# A helical minibinder for an Endozoicomonas tetratricopeptide repeat protein

Target sequence: MKRLIPLLFAVLLTGCAGSGQIAYISPSILGGGSPYSDRSDAVGTLLDQAWNAMAEDELSRAGSALSRAMRISPTDPSVYYLMAQLRKEQGQYDQARELAGRALSLGPNHGLKRQLNAFLANLG

Starting binder, 78 residues: SRRAEFARDLFQEIYEEAKGVEDMTDAEMEQLIRRLRALIARFPDMGPAFLRQARRLLRQLERFLRRRRARRARRRRR

Backbone model:
């Protein structure tokens, strides 16, 4: 019988609820909270980081994550979409529009294409 | 605040997309629903009016997807 496991880990290691110190092992285990948390690739991890940074108004940290994502995968439409969102949050609407247009030109799937069209419509 | 503006921007985008829900596949609807859930969970501080609106849209999307799946299941039994 494992002395450390029986009371804690069967319940808490797999949960996304724990605010207690024992339940908190790392932020990645407790959930990404972003739409990108189901991507397991390096770019997906960076997109998750950038989204969460923007949610905390940490636009410089978001920019750093997206710059790295761009270097890894310069043709991923999701990277250009999130860069467009960052530029919008920075008030750089012309750049946001250009980046969203680039994302559309890279052949996004239908869901991302719908998202990009909605993004552009809301930019005006 | 910029945080609140980001939350509103994300919601406006989802709301605009939801106007085309009839043309979405189930997978596309699941992604839209996931994005709306993420928004609600990440921004609990946006106030009751915003959260009521976001949760109302979420329930509408979930209900629409559920009814569409049930209709497809009945057709396969024909």
């Amino acid at each position: 019988m494992k002395r450390l496991i029986p009371l804690l880990f069967a319940v808490l290691l797999t949960g996304c609820a724990g605010s207690g110190q024992i339940a908190y092992i790392s932020p990645s285990i407790l959930g990404g909270g972003s739409p990108y948390s189901d991507r397991s690739d390096a770019v997906g991890t960076l997109l998750d980081q950038a989204w969460n940074a923007m949610a905390e108004d940490e636009l410089s940290r978001a920019g750093s994550a997206l710059s790295r994502a761009m270097r890894i995968s310069p043709t991923d439409p999701s990277v250009y979409y999130l860069m467009a969102q960052l530029r919008k949050e920075q008030g750089q609407y012309d750049q946001a529009r250009e980046l969203a247009g680039r994302a559309l030109s890279l052949g996004p799937n239908h869901g991302l294409k719908r998202q990009l069209n909605a993004f552009l419509a809301n930019l005006g | 605040s910029r945080r609140a503006e980001f939350a509103r921007d994300l919601f406006q985008e989802i709301y605009e997309e939801a106007k085309g829900v009839e043309d979405m596949t189930d997978a596309e609807m699941e992604q839209l629903i996931r994005r709306l859930r993420a928004l609600i969970a990440r921004f609990p501080d946006m106030g009751p009016a915003f959260l009521r609106q976001a949760r109302r849209l979420l329930r509408q999307l979930e209900r629409f997807l559920r009814r569409r799946r049930a209709r497809r299941a009945r057709r396969r039994r024909r």

The site on this tetratricopeptide repeat protein centres on a hydrophobic patch formed by target Trp51, Met54 and Ala55. Acidic target residues Glu56, Asp57 and Glu89 border it, and the site extends to a loop around target Pro35 and a helix carrying target Arg114, Gln115 and Asn122. The binder meets this surface with its first two helices.

All structures and binding effects here are inferred by computation, not observed. Each mutant is compared with the parent sequence, the best design up to that point. Residues belong to the binder unless marked as the target's.

## The target's last helix and the edges of the site

The first mutant has leucine in place of Glu17, a first-helix residue lying against target Arg114 and Gln115. This is predicted to be very harmful. Leucine keeps both neighbours and adds target Ala118, but Glu13 loses its hydrogen bond to target Gln115. Extra hydrophobic contact probably cannot replace a negative charge near the arginine.

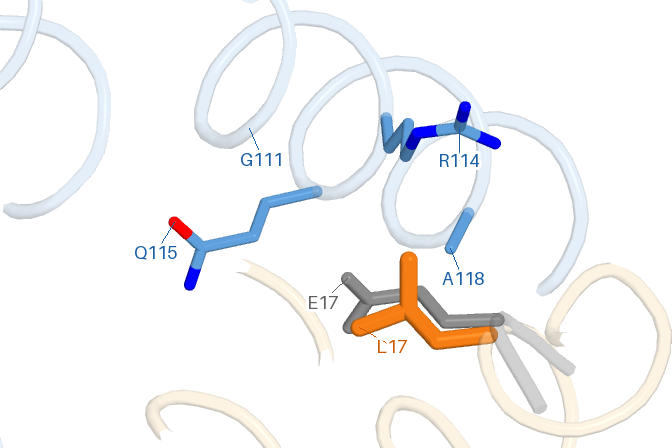
Leucine (orange) in place of Glu17 (gray), with target Gly111, Arg114, Gln115 and Ala118 (blue). Each close-up shows one of several predicted models, with close polar atoms joined by dashes; the text goes by what most predictions agree on, which may be fewer bonds.

Next comes glutamate in place of Gln12, whose backbone hydrogen-bonds to target Asn122. The substitution is predicted to be harmless, though it is not carried forward. The bond persists, presumably because it does not depend on the side chain.

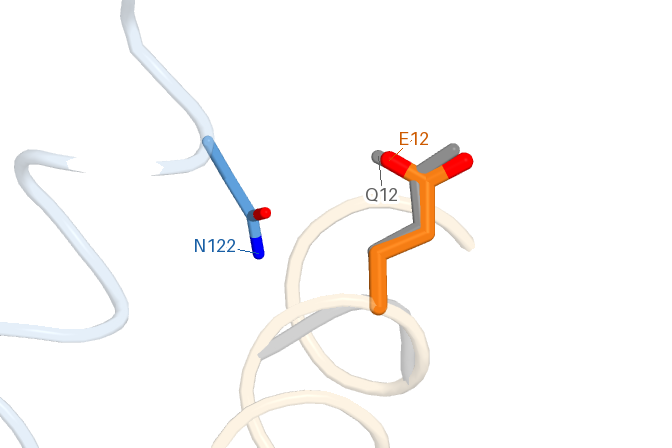
Glutamate in place of Gln12, with target Asn122.

One mutant combines aspartate in place of Arg2, isoleucine in place of Glu16 and arginine in place of Ala38. Arg2 rests on target Asp57 and Leu59, Glu16 meets target Ala118, and Ala38 grazes target Gly33. The set is predicted to be severely harmful, and no reliable binding arrangement emerges. Repulsion between Asp2 and target Asp57 may contribute, but no substitution is isolated.

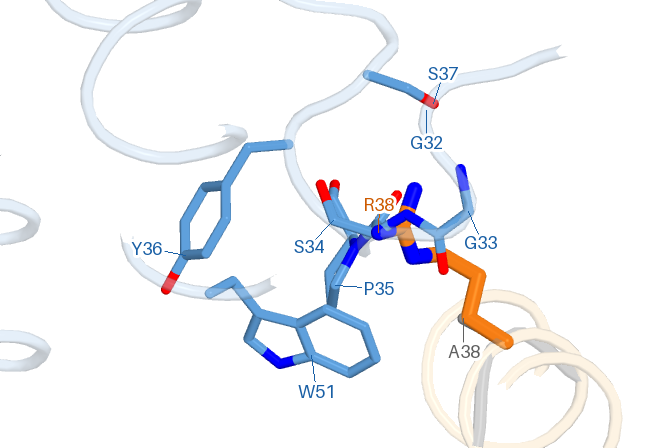
Arginine in place of Ala38, overlaid on the parent's pose, with target Gly33, Ser34, Pro35 and Trp51.

On the second helix, glutamine in place of Glu28 alters a residue that touches target Gly111 and forms a salt bridge with target Arg114. It is predicted to be very harmful. Glutamine only brushes target His110, Gly111 and Arg114. Since the two side chains are similar in size, the lost charge is the likely cause.

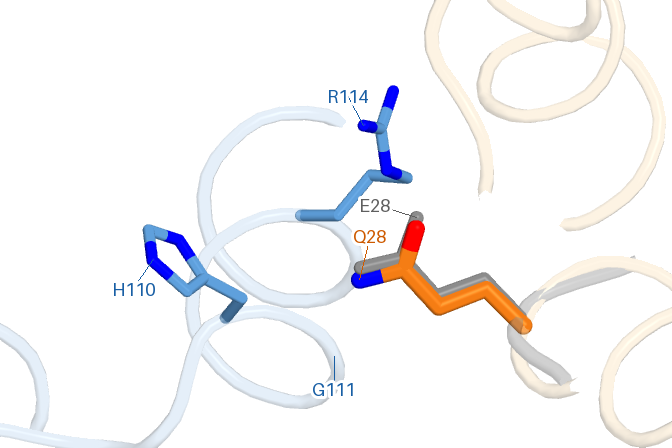
Glutamine in place of Glu28, with the parent overlaid on the new pose beside target His110, Gly111 and Arg114.

Another mutant carries threonine in place of Glu17, leucine in place of Arg34 and isoleucine in place of Arg42. Glu17 adjoins target Arg114 and Gln115, and Arg34 skims target Asp38. Arg42 covers target Trp51 and Ala55, hydrogen-bonds to target Asn52 and pairs with target Glu56. Together they are predicted to be highly harmful, leaving no dependable model of the complex. Losing the polar partners of Glu17 or Arg42 could explain this.

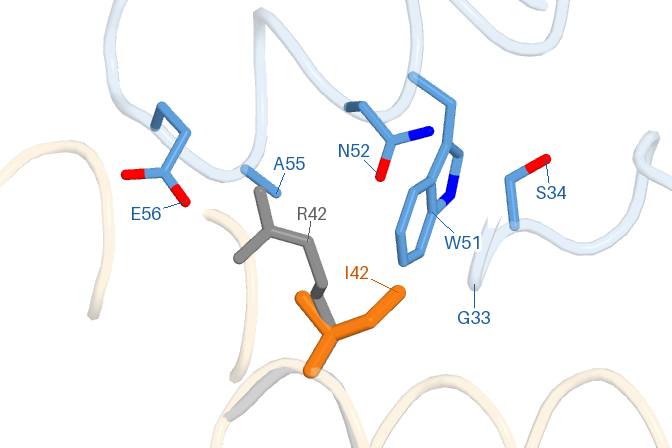
Isoleucine in place of Arg42, overlaid on the parent's pose, with target Trp51, Asn52, Ala55 and Glu56.

Threonine in place of Asp23, which scarcely reaches target Arg114, is predicted to be harmless. Threonine hydrogen-bonds to that arginine and the binder shifts position, perhaps trading a weak charge attraction for a bond of similar worth. The parent sequence stays unchanged.

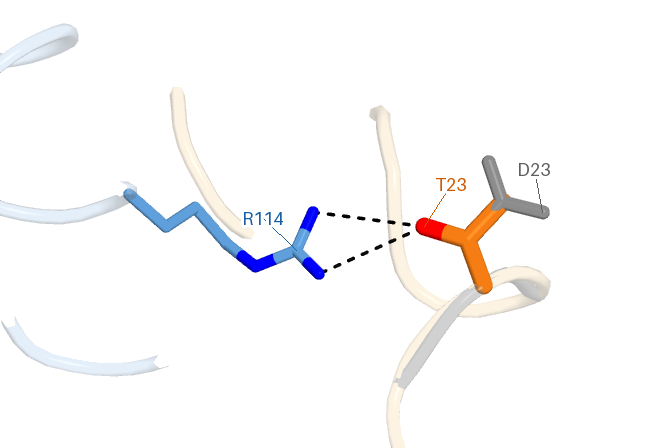
Threonine in place of Asp23, with the parent overlaid on the new pose beside target Arg114.

## The middle of the binder's first helix

The next mutant has tyrosine in place of Asp9, histidine in place of Glu17 and asparagine in place of Ala38. Asp9 forms a salt bridge with target Lys88 but sits near the like charge of target Glu89. Glu17 contacts target Arg114 and Gln115, while Ala38 just reaches target Gly33. This combination is predicted to be very harmful, and the binder cannot be placed with confidence. Removing Glu17 is a plausible cause, given the leucine result there.

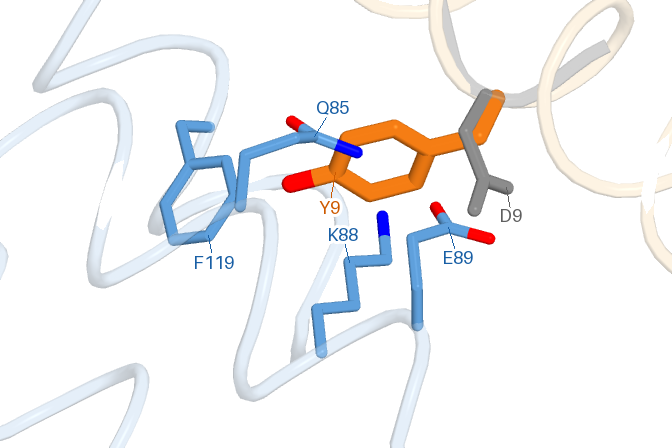
Tyrosine in place of Asp9, overlaid on the parent's pose, with target Gln85, Lys88, Glu89 and Phe119.

A further mutant has histidine in place of Asp9, aspartate in place of Glu13 and serine in place of Gly20. Asp9 lies by target Lys88 and Glu89, and Gly20 grazes target Arg114. Glu13 hydrogen-bonds to target Tyr81 and Gln115 and rests against target Ala118 and Phe119. The set is predicted to be helpful, and all three substitutions enter the parent sequence.

His9 leans on target Lys88 and hydrogen-bonds to target Glu89. Asp13 exchanges the former contacts for a hydrogen bond to target Asn122, while Ser20 remains marginal. Relief of repulsion at position 9 may explain the gain, although the individual effects cannot be separated.

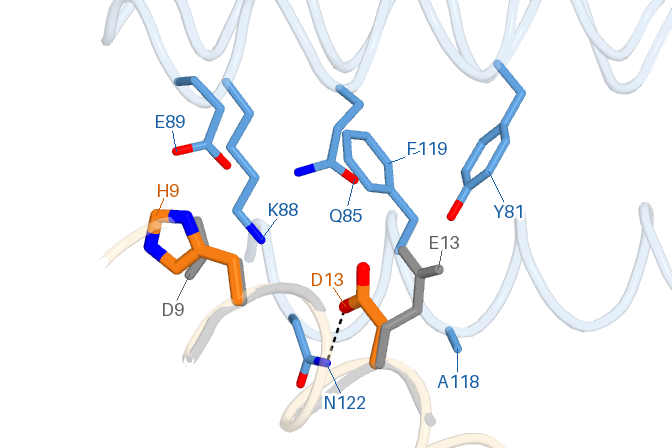
Aspartate in place of Glu13 and histidine in place of Asp9, with target Tyr81, Lys88, Glu89, Phe119 and Asn122.

This parent sequence then receives glycine in place of Glu16, valine in place of Glu17 and aspartate in place of Arg42. Glu16 touches target Ala118 and Ala121, and Glu17 touches target Arg114 and Gln115. Arg42 contacts target Gly33 and Trp51 and pairs with target Glu56. The changes are predicted to be severely harmful, with no trustworthy pose. Glycine and valine may weaken the helix, and Asp42 would probably repel target Glu56.

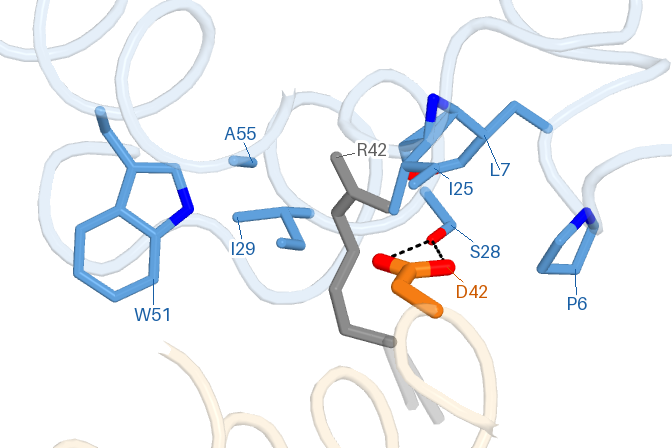
Aspartate in place of Arg42, with target residues including Ile25, Ile29, Trp51 and Ala55.

## The target's Pro35 loop and the binder's periphery

Isoleucine in place of Ala38 enlarges a residue that now rests on target Gly33. It is predicted to be helpful and joins the parent sequence. Ile38 fits against target Ser34, Pro35 and Trp51, and Arg34 gains a hydrogen bond to the backbone of target Pro35. The branched hydrophobic side chain probably fills space between the loop and the tryptophan.

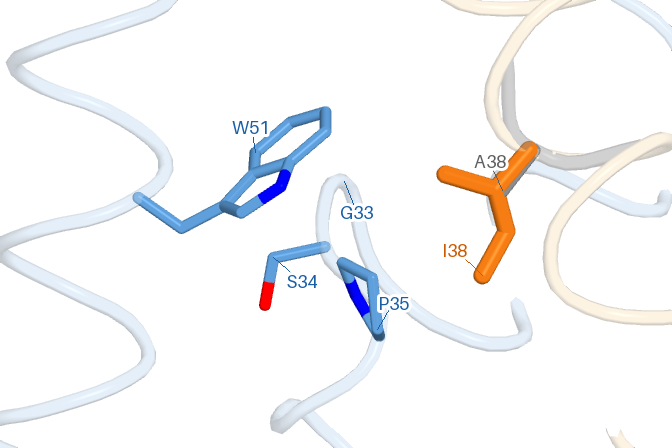
Isoleucine in place of Ala38, with the parent overlaid on the new pose beside target Gly33, Ser34, Pro35 and Trp51.

Alanine in place of Val21, which has no lasting target contact, is predicted to be harmless. Alanine makes none either, which likely explains the indifference, and valine stays.

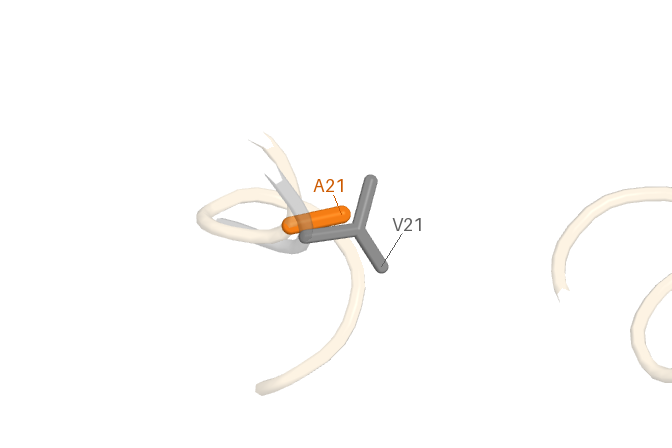
Alanine in place of Val21, with no target residue near enough to draw.

Asparagine in place of Asp45 neutralises a loop residue without a stable target partner. This too is predicted to be harmless and is not retained. Asn45 remains unengaged, suggesting that charge matters little here.

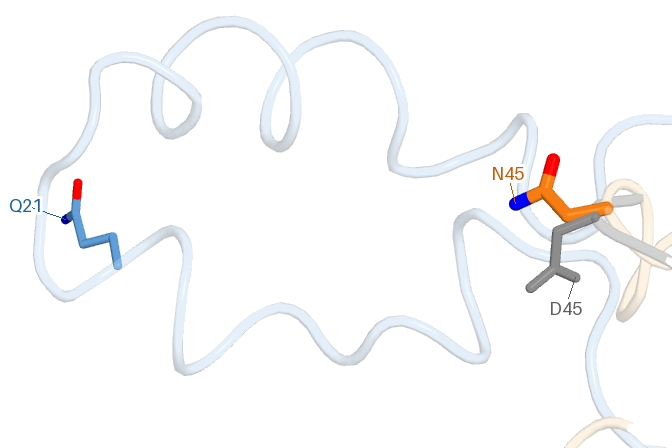
Asparagine in place of Asp45, with target Gln21.

Isoleucine in place of Arg2 affects a residue that touches target Leu59 and now forms a salt bridge with target Asp57. The exchange is predicted to be harmless. Isoleucine still contacts both, so this peripheral salt bridge appears dispensable. The parent sequence keeps arginine.

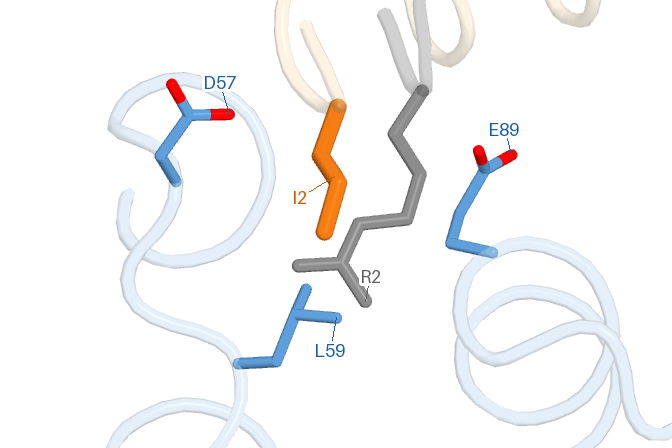
Isoleucine in place of Arg2, with target Asp57, Leu59 and Glu89.

Glutamine in place of Met24, a loop residue lying against target Arg114, is predicted to be harmless and is not adopted. Glutamine preserves the contact, probably because it has similar length and flexibility.

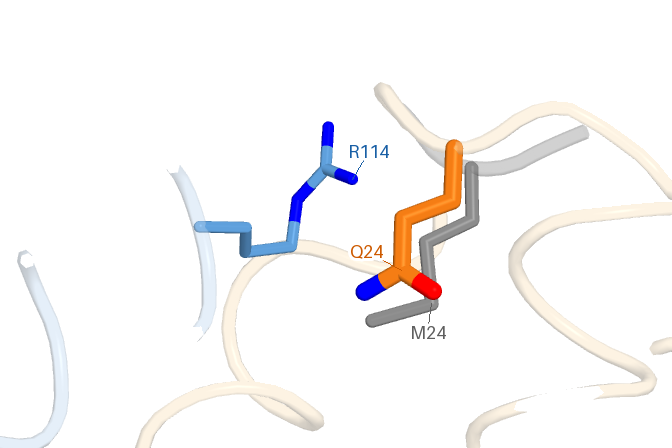
Glutamine in place of Met24, with target Arg114.

## The target's Trp51 patch and its surroundings

The next mutant combines glutamate in place of Arg3, methionine in place of Phe6 and tyrosine in place of His9. Arg3 pairs with target Glu56 and hydrogen-bonds to the backbone of target Ala55. Phe6 nestles among target Trp51, Met54, Ala55, Gln85 and Glu89, and His9 engages target Lys88 and Glu89. The trio is predicted to be highly harmful, and the binder's placement becomes uncertain. Charge reversal, loss of the Phe6 ring and added bulk at position 9 are all possible causes.

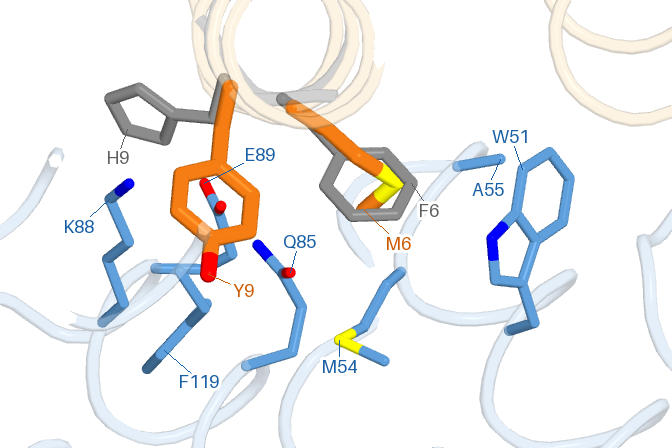
Methionine in place of Phe6 and tyrosine in place of His9, overlaid on the parent's pose, with target Trp51, Met54, Lys88 and Glu89.

Leucine in place of Phe43, a loop residue resting on target Ala55, is predicted to be harmless. Leucine reaches both target Ala55 and Trp51, while Arg3 keeps contact with target Glu56 but loses the salt bridge. These changes may offset each other, and phenylalanine stays.

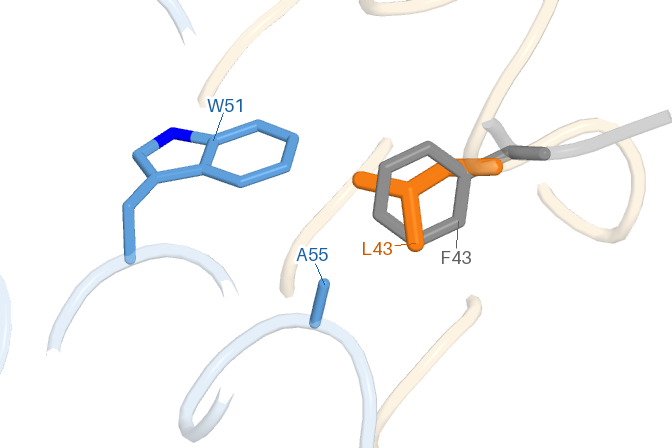
Leucine in place of Phe43, with target Trp51 and Ala55.

Glutamine in place of Arg34 changes a residue that now hydrogen-bonds to target Ser37 and the backbone of target Pro35, and pairs with target Asp38. The substitution is predicted to be harmless and is not kept. Glutamine loses these interactions and merely skims target Ile29, so the contacts do not explain the tolerance.

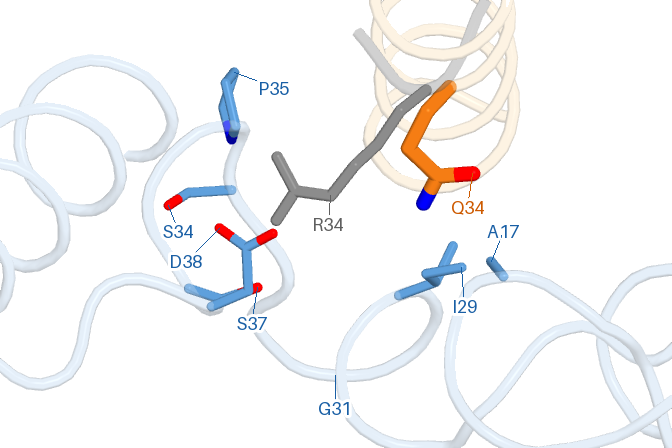
Glutamine in place of Arg34, with target Ile29, Pro35, Ser37 and Asp38.

## The whole interface

The best design carries His9, Asp13, Ser20 and Ile38. It is predicted to be far better than the starting binder, and its interface is modelled with confidence.

Final sequence: SRRAEFARHLFQDIYEEAKSVEDMTDAEMEQLIRRLRILIARFPDMGPAFLRQARRLLRQLERFLRRRRARRARRRRR

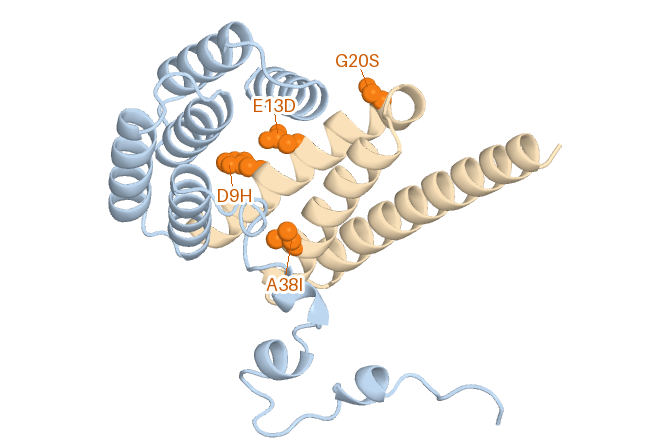
The final complex, with the target pale blue, the binder pale orange and side chains that differ from the start as orange spheres.

The predictions favor hydrophobic cover over target Trp51, supplied by Phe6, Leu10 and Ile38. The clearest single gain comes from a larger, branched hydrophobic residue at position 38. They also favor glutamates at positions 17 and 28 beside target Arg114, where single uncharged replacements are predicted to be very harmful.

Support for Phe6, for Arg3 and Arg42 beside target Glu56, and for His9 with Asp13 and Ser20 is less direct, since these change only in groups. Positions 2, 12, 21, 23, 24, 34, 43 and 45 each tolerate a substitution without a clear gain. The predictions argue against removing the acids near target Arg114 and, more tentatively, against placing acids opposite target Glu56, Asp57 or Glu89.